# Minibinder substitutions against a cyanobacterial peptidase A2 domain-containing protein

The target was a peptidase A2 domain-containing protein from Cyanophyceae.

Target sequence: MTITRFPYKRIRGIDQPIIPIGLEMNDLWLPLEVYIDTGAEYTVIESRIAESVGFNYRQGKRIYLKVGNGSLITVYLNRLNLQLGKIRLLCRVGFSDQLNVNYNILGKVDIFEKFKVCFAQAERMITFEKIKESS

Starting minibinder: MNEYLRIFREMQVKVIRQLKEYLREAIRRLRNHDDDDGDDDDDRLNIVKTIIRLIKAIAYWEEKFRRS

Here is the predicted structure of the unmutated complex.
């Protein structure tokens, strides 16, 4: 079984749950940092990343997501291959030009549903243990 | 240090290399299009848009990776 471990990233003296992932668009694996947000329904990536490689993210399903202050942002869901450590999985990834933050968000759908996730803040480690699939 | 940091940096190198290869190909296509009389101006415009996007993408990713 594969257990994937990531250290926290320290930002301004505080350990943040920011981890590296890969996201495949137009035959390119793009390295991204994402904030692990257990309160987020979907993974959401700033649209400029898709635009930079000519990926038409607007072809995806348009949805509206509520963010921290109750405001709604427009998000386009696309099914993409995501690499978490050595594990590759197909997941729904949202793109938005309204994300307006310094980081992208890793959310629940197609990610946390498939892993046992442990946040060991005191040890500065985050672990993902893939849930076994019946074969 | 971290094995995923190594994988991440390998992706960074590969992305830049591949974008530069795409840019060279797009420039080549534009030159071939300009040599071909009667081609669609919309098709030429699409090639130019691709080149501009690739130049911007390379600059964006090079700056983003500089601090890695």
């Amino acid at each position: 079984m594969t257990i994937t471990r990531f250290p926290y990233k320290r930002i301004r003296g505080i350990d943040q749950p920011i981890i590296p992932i890969g996201l495949e668009m137009n035959d390119l694996w793009l390295p991204l940092e994402v904030y692990i947000d257990t309160g987020a329904e979907y993974t959401v990536i700033e649209s400029r990343i898709a635009e930079s490689v000519g990926f038409n993210y607007r072809q995806g399903k348009r949805i509206y997501l509520k963010v921290g202050n109750g405001s709604l942002i427009t998000v386009y869901l696309n099914r993409l291959n995501l690499q978490l450590g050595k594990i590759r999985l197909l997941c729904r990834v949202g793109f938005s030009d309204q994300l307006n933050v310094n980081y992208n968000i890793l959310g629940k759908v197609d990610i946390f549903e498939k892993f046992k996730v442990c946040f060991a803040q005191a040890e500065r480690m985050i672990t993902f243990e893939k849930i076994k699939e019946s074969s | 240090m971290n094995e995923y940091l190594r994988i991440f940096r390998e992706m960074q190198v590969k992305v830049i290399r591949q974008l530069k290869e795409y840019l060279r190909e797009a420039i080549r296509r534009l030159r071939n299009h300009d040599d071909d009389d009667g081609d669609d101006d919309d098709d030429r415009l699409n090639i130019v848009k691709t080149i501009i996007r690739l130049i911007k993408a390379i600059a964006y990713w090079e700056e983003k990776f500089r601090r890695s």

Every structure and every effect on binding described here was predicted by computation, not measured.

## Helix 1 along target Leu28 to Pro31

The first variant, Q18Y, left predicted affinity essentially unchanged against the reference, meaning the best design so far, here the starting one. Binder Gln18 in helix 1 had rested against target Leu28, and tyrosine did the same, while binder Tyr60 picked up target Ile49. The ring apparently offered Leu28 little more than glutamine had, and it was not kept.

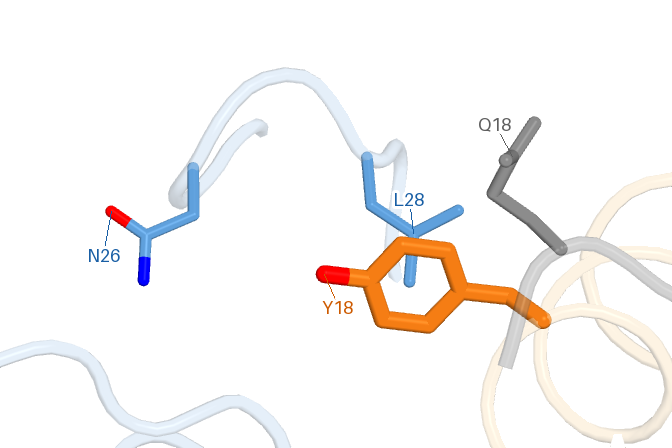
Q18Y beside target Asn26 and Leu28, with the old side chain gray, the new one orange and target residues blue, as in all the close-ups. Throughout, dashed lines are the polar contacts of just the one model drawn; the text counts only contacts that most of the models share.

With F8L, Q12Y, V15Y and Q18F together, predicted affinity fell sharply. These helix 1 positions had covered a nonpolar stretch of the target: Phe8 on Pro20, Pro31 and Leu32, Gln12 on Pro31, Val15 on Leu30, and Gln18 on Leu28. The variant could not be placed reliably on the target. The added rings may have crowded that face, but no single substitution could be blamed.

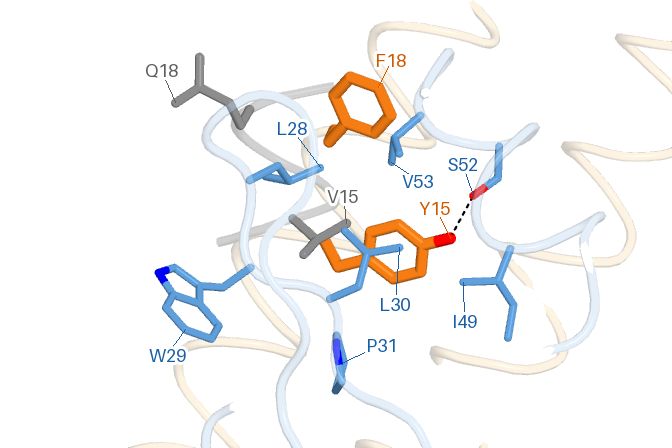
V15Y and Q18F near target Leu28, Leu30, Pro31 and Val53.

Combining M11S, V15R, R53K and Y60T also produced a large fall in predicted affinity, with no dependable binding geometry. Binder Met11 had lain against target Gly22 and Pro31, and Val15 against Leu30. In helix 2, Arg53 had only grazed the target, while Tyr60 had hydrogen-bonded to Glu46 and leaned on Arg48. Shortening two contacting side chains while putting a charge beside a leucine was plausibly costly, although the effects could not be separated.

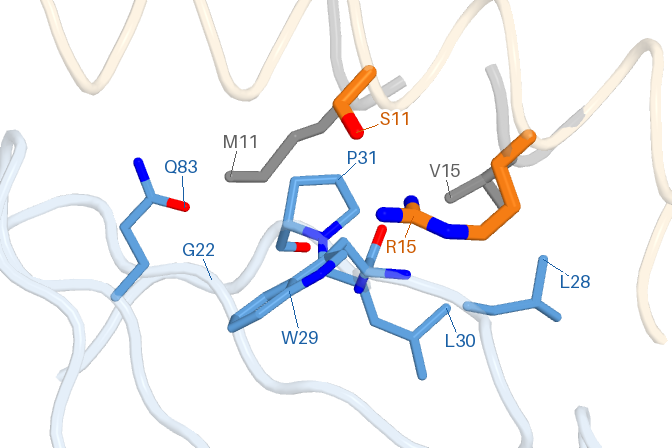
V15R and M11S, with the variant laid onto the reference pose, near target Gly22, Leu30, Pro31 and Gln83.

## The edges near target Ser52 and Leu28

R53H alone made no appreciable difference to predicted affinity. Binder Arg53 had skimmed target Glu51, Ser52 and Gly54, whereas histidine sat against Ser52 and hydrogen-bonded to the backbone of Glu51 and Ser52. Such bonds may merely replace bonds to water, which could explain the lack of benefit. Arginine stayed.

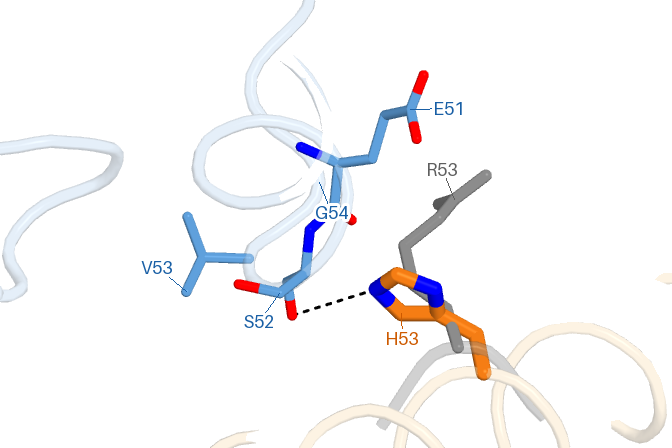
R53H beside target Glu51, Ser52, Val53 and Gly54.

Predicted affinity rose with Y22L, and this variant became the reference. Binder Tyr22 in helix 1 had pressed against target Leu28, which the new leucine only brushed. Binder Arg53 gained a hydrogen bond to the backbone of target Val53, and Val15 lost its contact with Leu30. The smaller side chain may have let the helices settle differently, but the local contacts did not explain the gain.

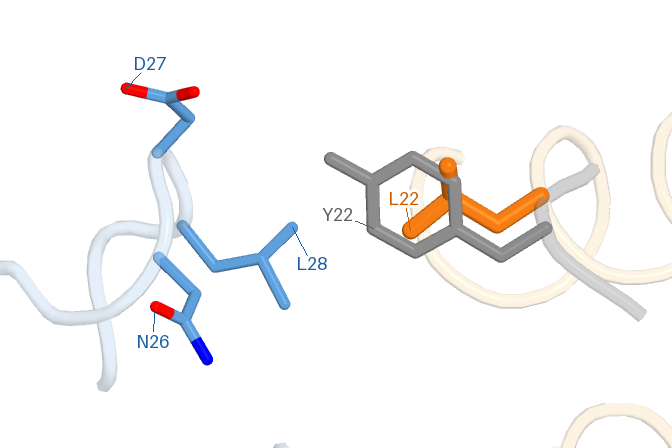
Y22L next to target Asn26, Asp27 and Leu28.

## The middle of helix 1

The next variant carried M1L, I7G, F8L and V15R, and its predicted affinity fell far below the reference. Binder Met1 had made no lasting contact, Ile7 had grazed target Gln83 and Lys86, Phe8 had covered Pro20, Pro31, Leu32 and Glu33, and Val15 had touched Pro31. No trustworthy pose emerged. Glycine tends to destabilize helices and arginine suits nonpolar surfaces poorly, so either could have contributed, as could losing the Phe8 ring.

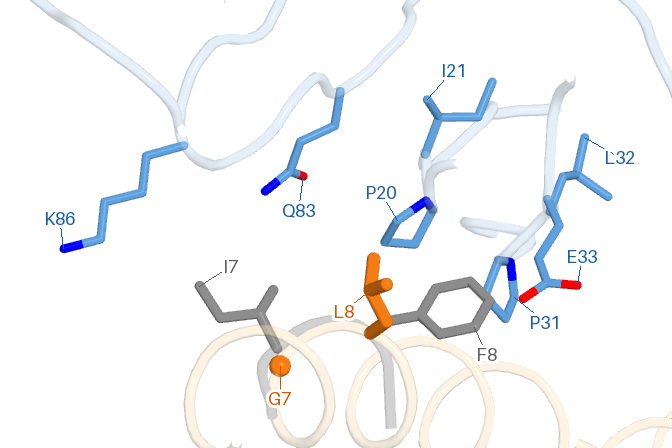
F8L and I7G, with the variant laid onto the reference pose, near target Pro20, Pro31, Leu32, Gln83 and Lys86.

V15L raised predicted affinity and was carried forward. Where binder Val15 had touched target Pro31, leucine reached Leu28 and Leu30. Near the binder's N-terminus, Met1 also gained target Pro7 and Tyr4 gained Arg5. Leucine is a little longer than valine and more comfortable in a helix, so it probably fitted this nonpolar patch better while supporting the fold.

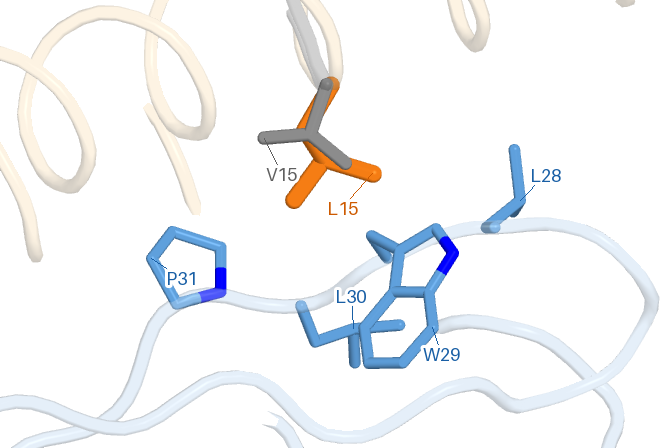
V15L against target Leu28, Trp29, Leu30 and Pro31.

A fall in predicted affinity followed Q18T, so the binder kept Gln18. Threonine still touched target Leu28, and the only contact lost was a distant one, between binder Met1 and target Pro7. Glutamine and tyrosine had performed alike here, which suggested that threonine's short, beta-branched side chain covered Leu28 less well or suited the helix less.

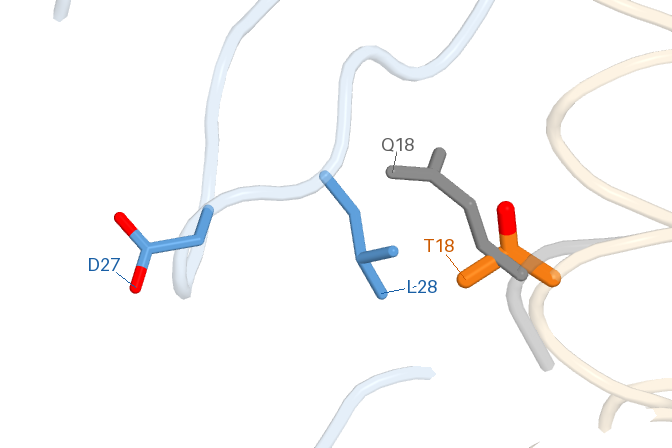
Q18T beside target Asp27 and Leu28.

## Target Gly54 and the Pro20 patch

R53H, tried again on the current reference, left predicted affinity about level. Binder Arg53 had been resting on target Gly54, while histidine only skimmed Glu51 through Gly54, and binder Ala57 lost target Ser52. The backbone hydrogen bonds of the earlier histidine variant did not return, so they seemed an incidental feature. The reference was unchanged.

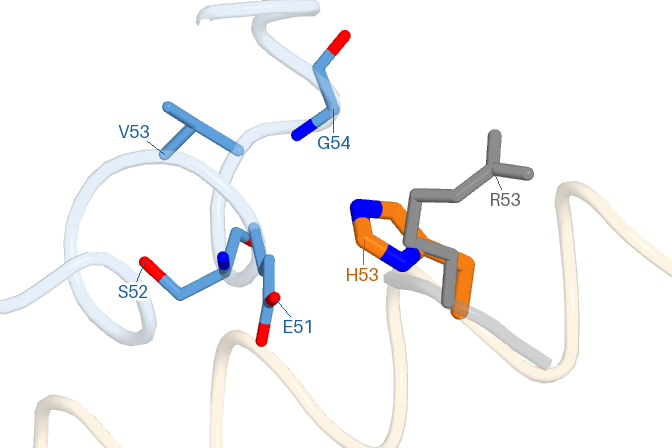
R53H alongside target Glu51 through Gly54.

Predicted affinity also held steady with F8M, which was not adopted. Binder Phe8 had spanned target Pro20, Pro31, Leu32 and Glu33, whereas methionine lay on Pro20 and Ile21. Binder Tyr4 also lost target Arg5. A flexible nonpolar chain could apparently stand in for the ring by using a slightly different part of the patch.

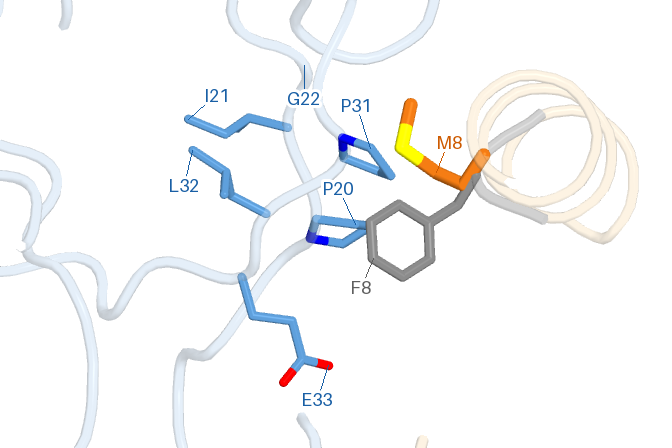
F8M among target Pro20, Ile21, Pro31, Leu32 and Glu33.

R53M brought neither a rise nor a fall in predicted affinity, and the binder again retained arginine. Methionine exchanged the contact with target Gly54 for one with Val53, while binder Met1 and Ala57 lost target Pro7 and Ser52, respectively. With arginine, histidine and methionine all comparable, this position probably did not depend on charge or hydrogen bonding.

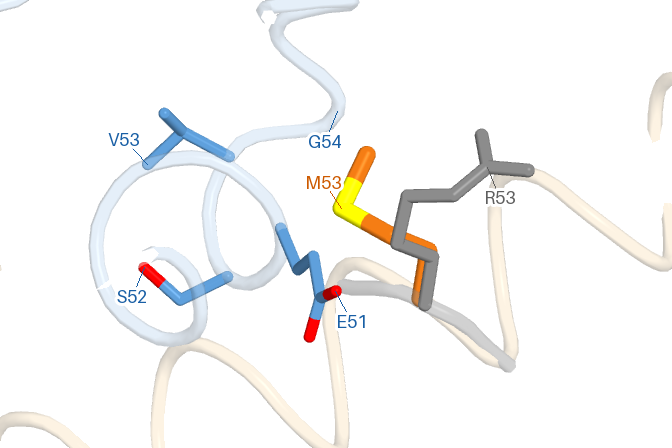
R53M near target Ser52, Val53 and Gly54.

## From target Thr4 and Lys86 across to Leu30

Y4E gave a rise in predicted affinity and became the new reference. Binder Tyr4, early in helix 1, had lain against target Thr4, Arg5, Phe6 and Gly85, and glutamate kept all of these except Arg5. Additional packing was therefore an unlikely explanation. The negative charge may have suited the neighborhood of target Arg5 and Lys86, although no salt bridge from Glu4 appeared. Glutamate is also generally favorable near the start of a helix.

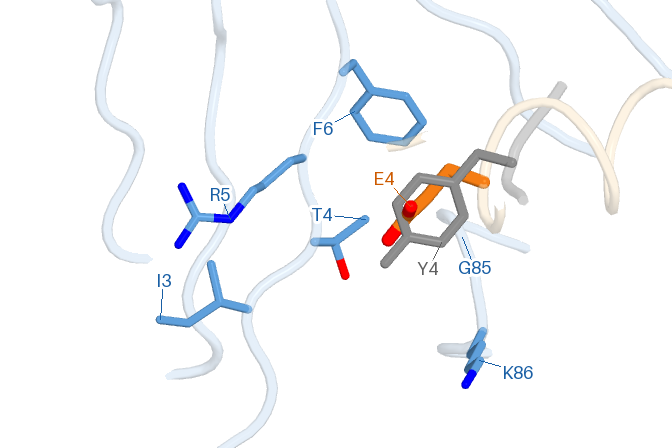
Y4E near target Thr4, Arg5, Phe6, Gly85 and Lys86.

When E3A, F8L, L22E and R53Q were combined, predicted affinity fell and the variant was set aside. Binder Ala3 could not keep the salt bridge that Glu3 had made with target Lys86. Leu8 held Pro20 and Pro31 but traded Leu32 for Ile21, Glu22 only brushed Leu28 where leucine had by now settled, and Gln53 let go of Val53 and Gly54. Binder Leu15 also lost target Pro31, and Trp61 lost Leu32. The interface seemed to loosen in several places, with no identifiable single cause.

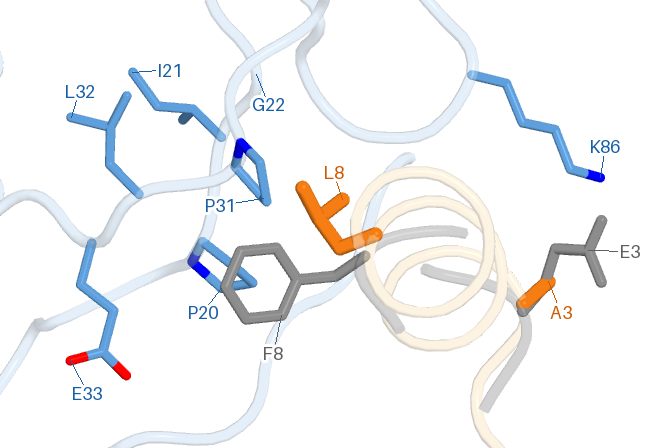
F8L and E3A near target Pro20, Ile21, Pro31, Leu32 and Lys86.

L15Y sent predicted affinity steeply down and was discarded. Tyrosine kept the contacts of binder Leu15 with target Leu28, Leu30 and Pro31, and even reached Val53. Elsewhere, binder Asn2 gained target Pro7, but Glu4 lost Gly85 and Trp61 lost Leu30. The ring was probably too bulky for a site where leucine had beaten valine, and may have displaced helix 2 from Leu30. Touching more of the target did not amount to a better fit.

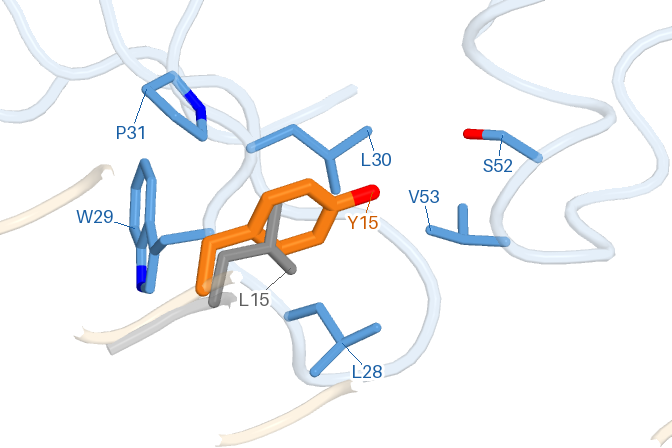
L15Y among target Leu28, Leu30, Pro31 and Val53.

## Helix 2 and the binder's N-terminal end

Predicted affinity was essentially unmoved by V48A. Neither valine nor alanine at this helix 2 position made a persistent contact with the target, so a neutral result was unsurprising. The binder kept Val48.

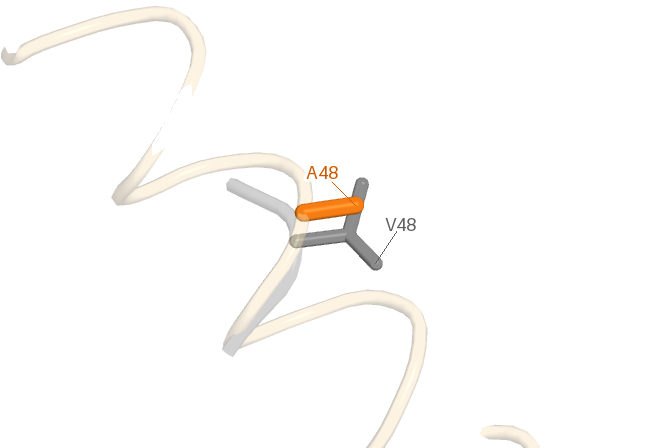
V48A in the binder, with no target residue close enough to be drawn.

For E4K, predicted affinity fell heavily, and Glu4 stayed. The binder adopted a different pose, in which Lys4 hydrogen-bonded to target Asn102 and lay against Tyr103 instead of occupying the glutamate's site on Thr4, Phe6 and Gly85. Repulsion from target Arg5 and Lys86 was a plausible cause. It would fit the order at this position, with negative glutamate ahead of neutral tyrosine and positive lysine faring worst.

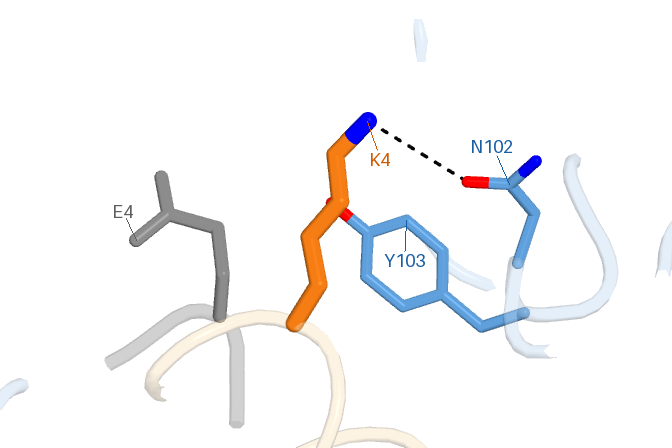
E4K near target Asn102 and Tyr103, with the old binder laid onto the new pose.

A variant with N2L, E3R, Q12H and W61F showed a rise in predicted affinity and took over as the reference. Binder Leu2 grazed target Arg5, Pro7 and Met125, where asparagine had made no steady contact. Arg3 still lay against Lys86, but a pairing of like charges replaced the salt bridge. His12 kept the glutamine's contact with Pro31. In helix 2, Trp61 had touched Leu30, Leu32 and Ile49 and hydrogen-bonded to Ser52, whereas Phe61 sat on Leu30 and Pro31.

Binder Glu4 also gained target Arg5, Met11 gained Gln83, and Tyr60 gained Ile49. The smaller ring at 61 may have allowed closer seating, but none of the four substitutions was tested alone. The result did show that the design could do without the Lys86 salt bridge and the tryptophan's hydrogen bond.

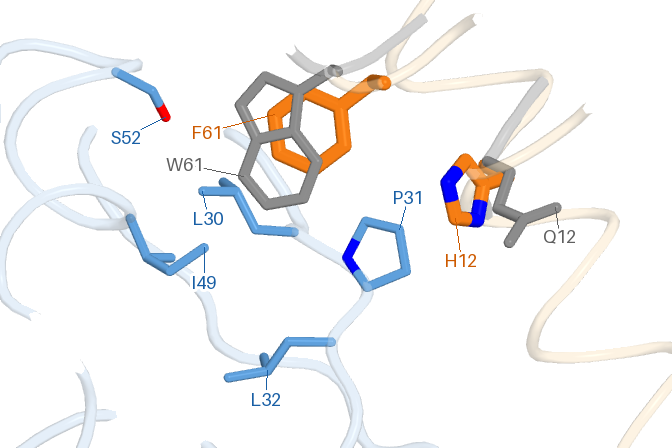
W61F and Q12H near target Leu30, Pro31, Leu32, Ile49 and Ser52.

L19M left predicted affinity about where it was and was not retained. Binder Leu19 in helix 1 had only brushed target Leu28 and Val53, and methionine made no lasting contact. There was apparently little to lose at this marginal position.

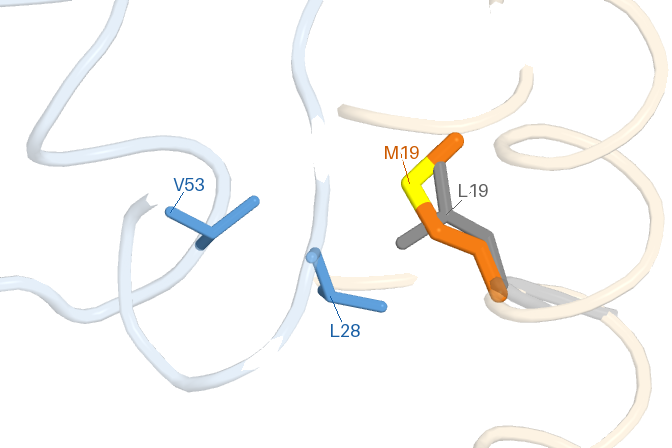
L19M near target Leu28 and Val53.

## The whole interface

The best design overall carried N2L, E3R, Y4E, Q12H, V15L, Y22L and W61F. Its predicted affinity was far above that of the starting design, and its interface was modelled with confidence.

Final minibinder: MLRELRIFREMHVKLIRQLKELLREAIRRLRNHDDDDGDDDDDRLNIVKTIIRLIKAIAYFEEKFRRS

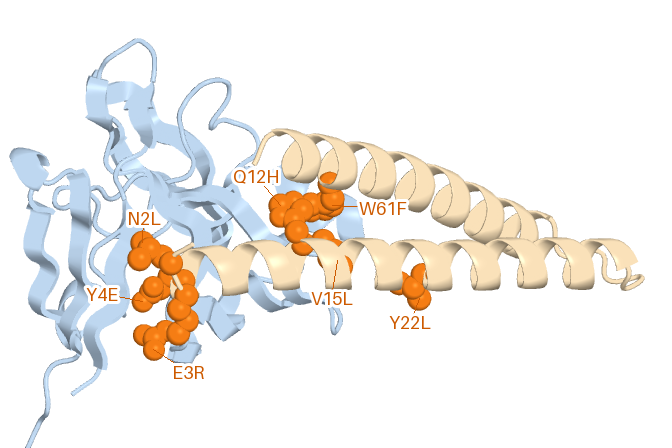
The final complex, with the target pale blue, the binder pale orange and side chains that differ from the start shown as orange spheres.

The predictions favored well-fitted nonpolar coverage of target Pro20 and the Leu28 to Leu32 strand. Binder Phe8, Met11, His12 and Phe61 gathered around Pro31, while Leu15, Gln18 and Leu22 lined Leu28. Position 15 did best with leucine, position 22 preferred leucine to tyrosine, position 8 accepted phenylalanine or methionine, and position 18 accepted glutamine or tyrosine. Beside target Thr4, Arg5 and Phe6, binder position 4 favored glutamate. On helix 2, Ala57 and Tyr60 rested on target Ser52 and Ile49, while positions 48 and 53 tolerated the single substitutions tried.

The clearest choices to avoid were tyrosine at binder position 15, lysine at 4 and, less severely, threonine at 18. Arginine at 15 and leucine at 8 appeared only in losing combinations, so they remained suspect without being individually tested. Overall, the predictions rewarded suitable side-chain size on the nonpolar strand and an acidic residue near target Arg5 more than they rewarded extra contacts or hydrogen bonds.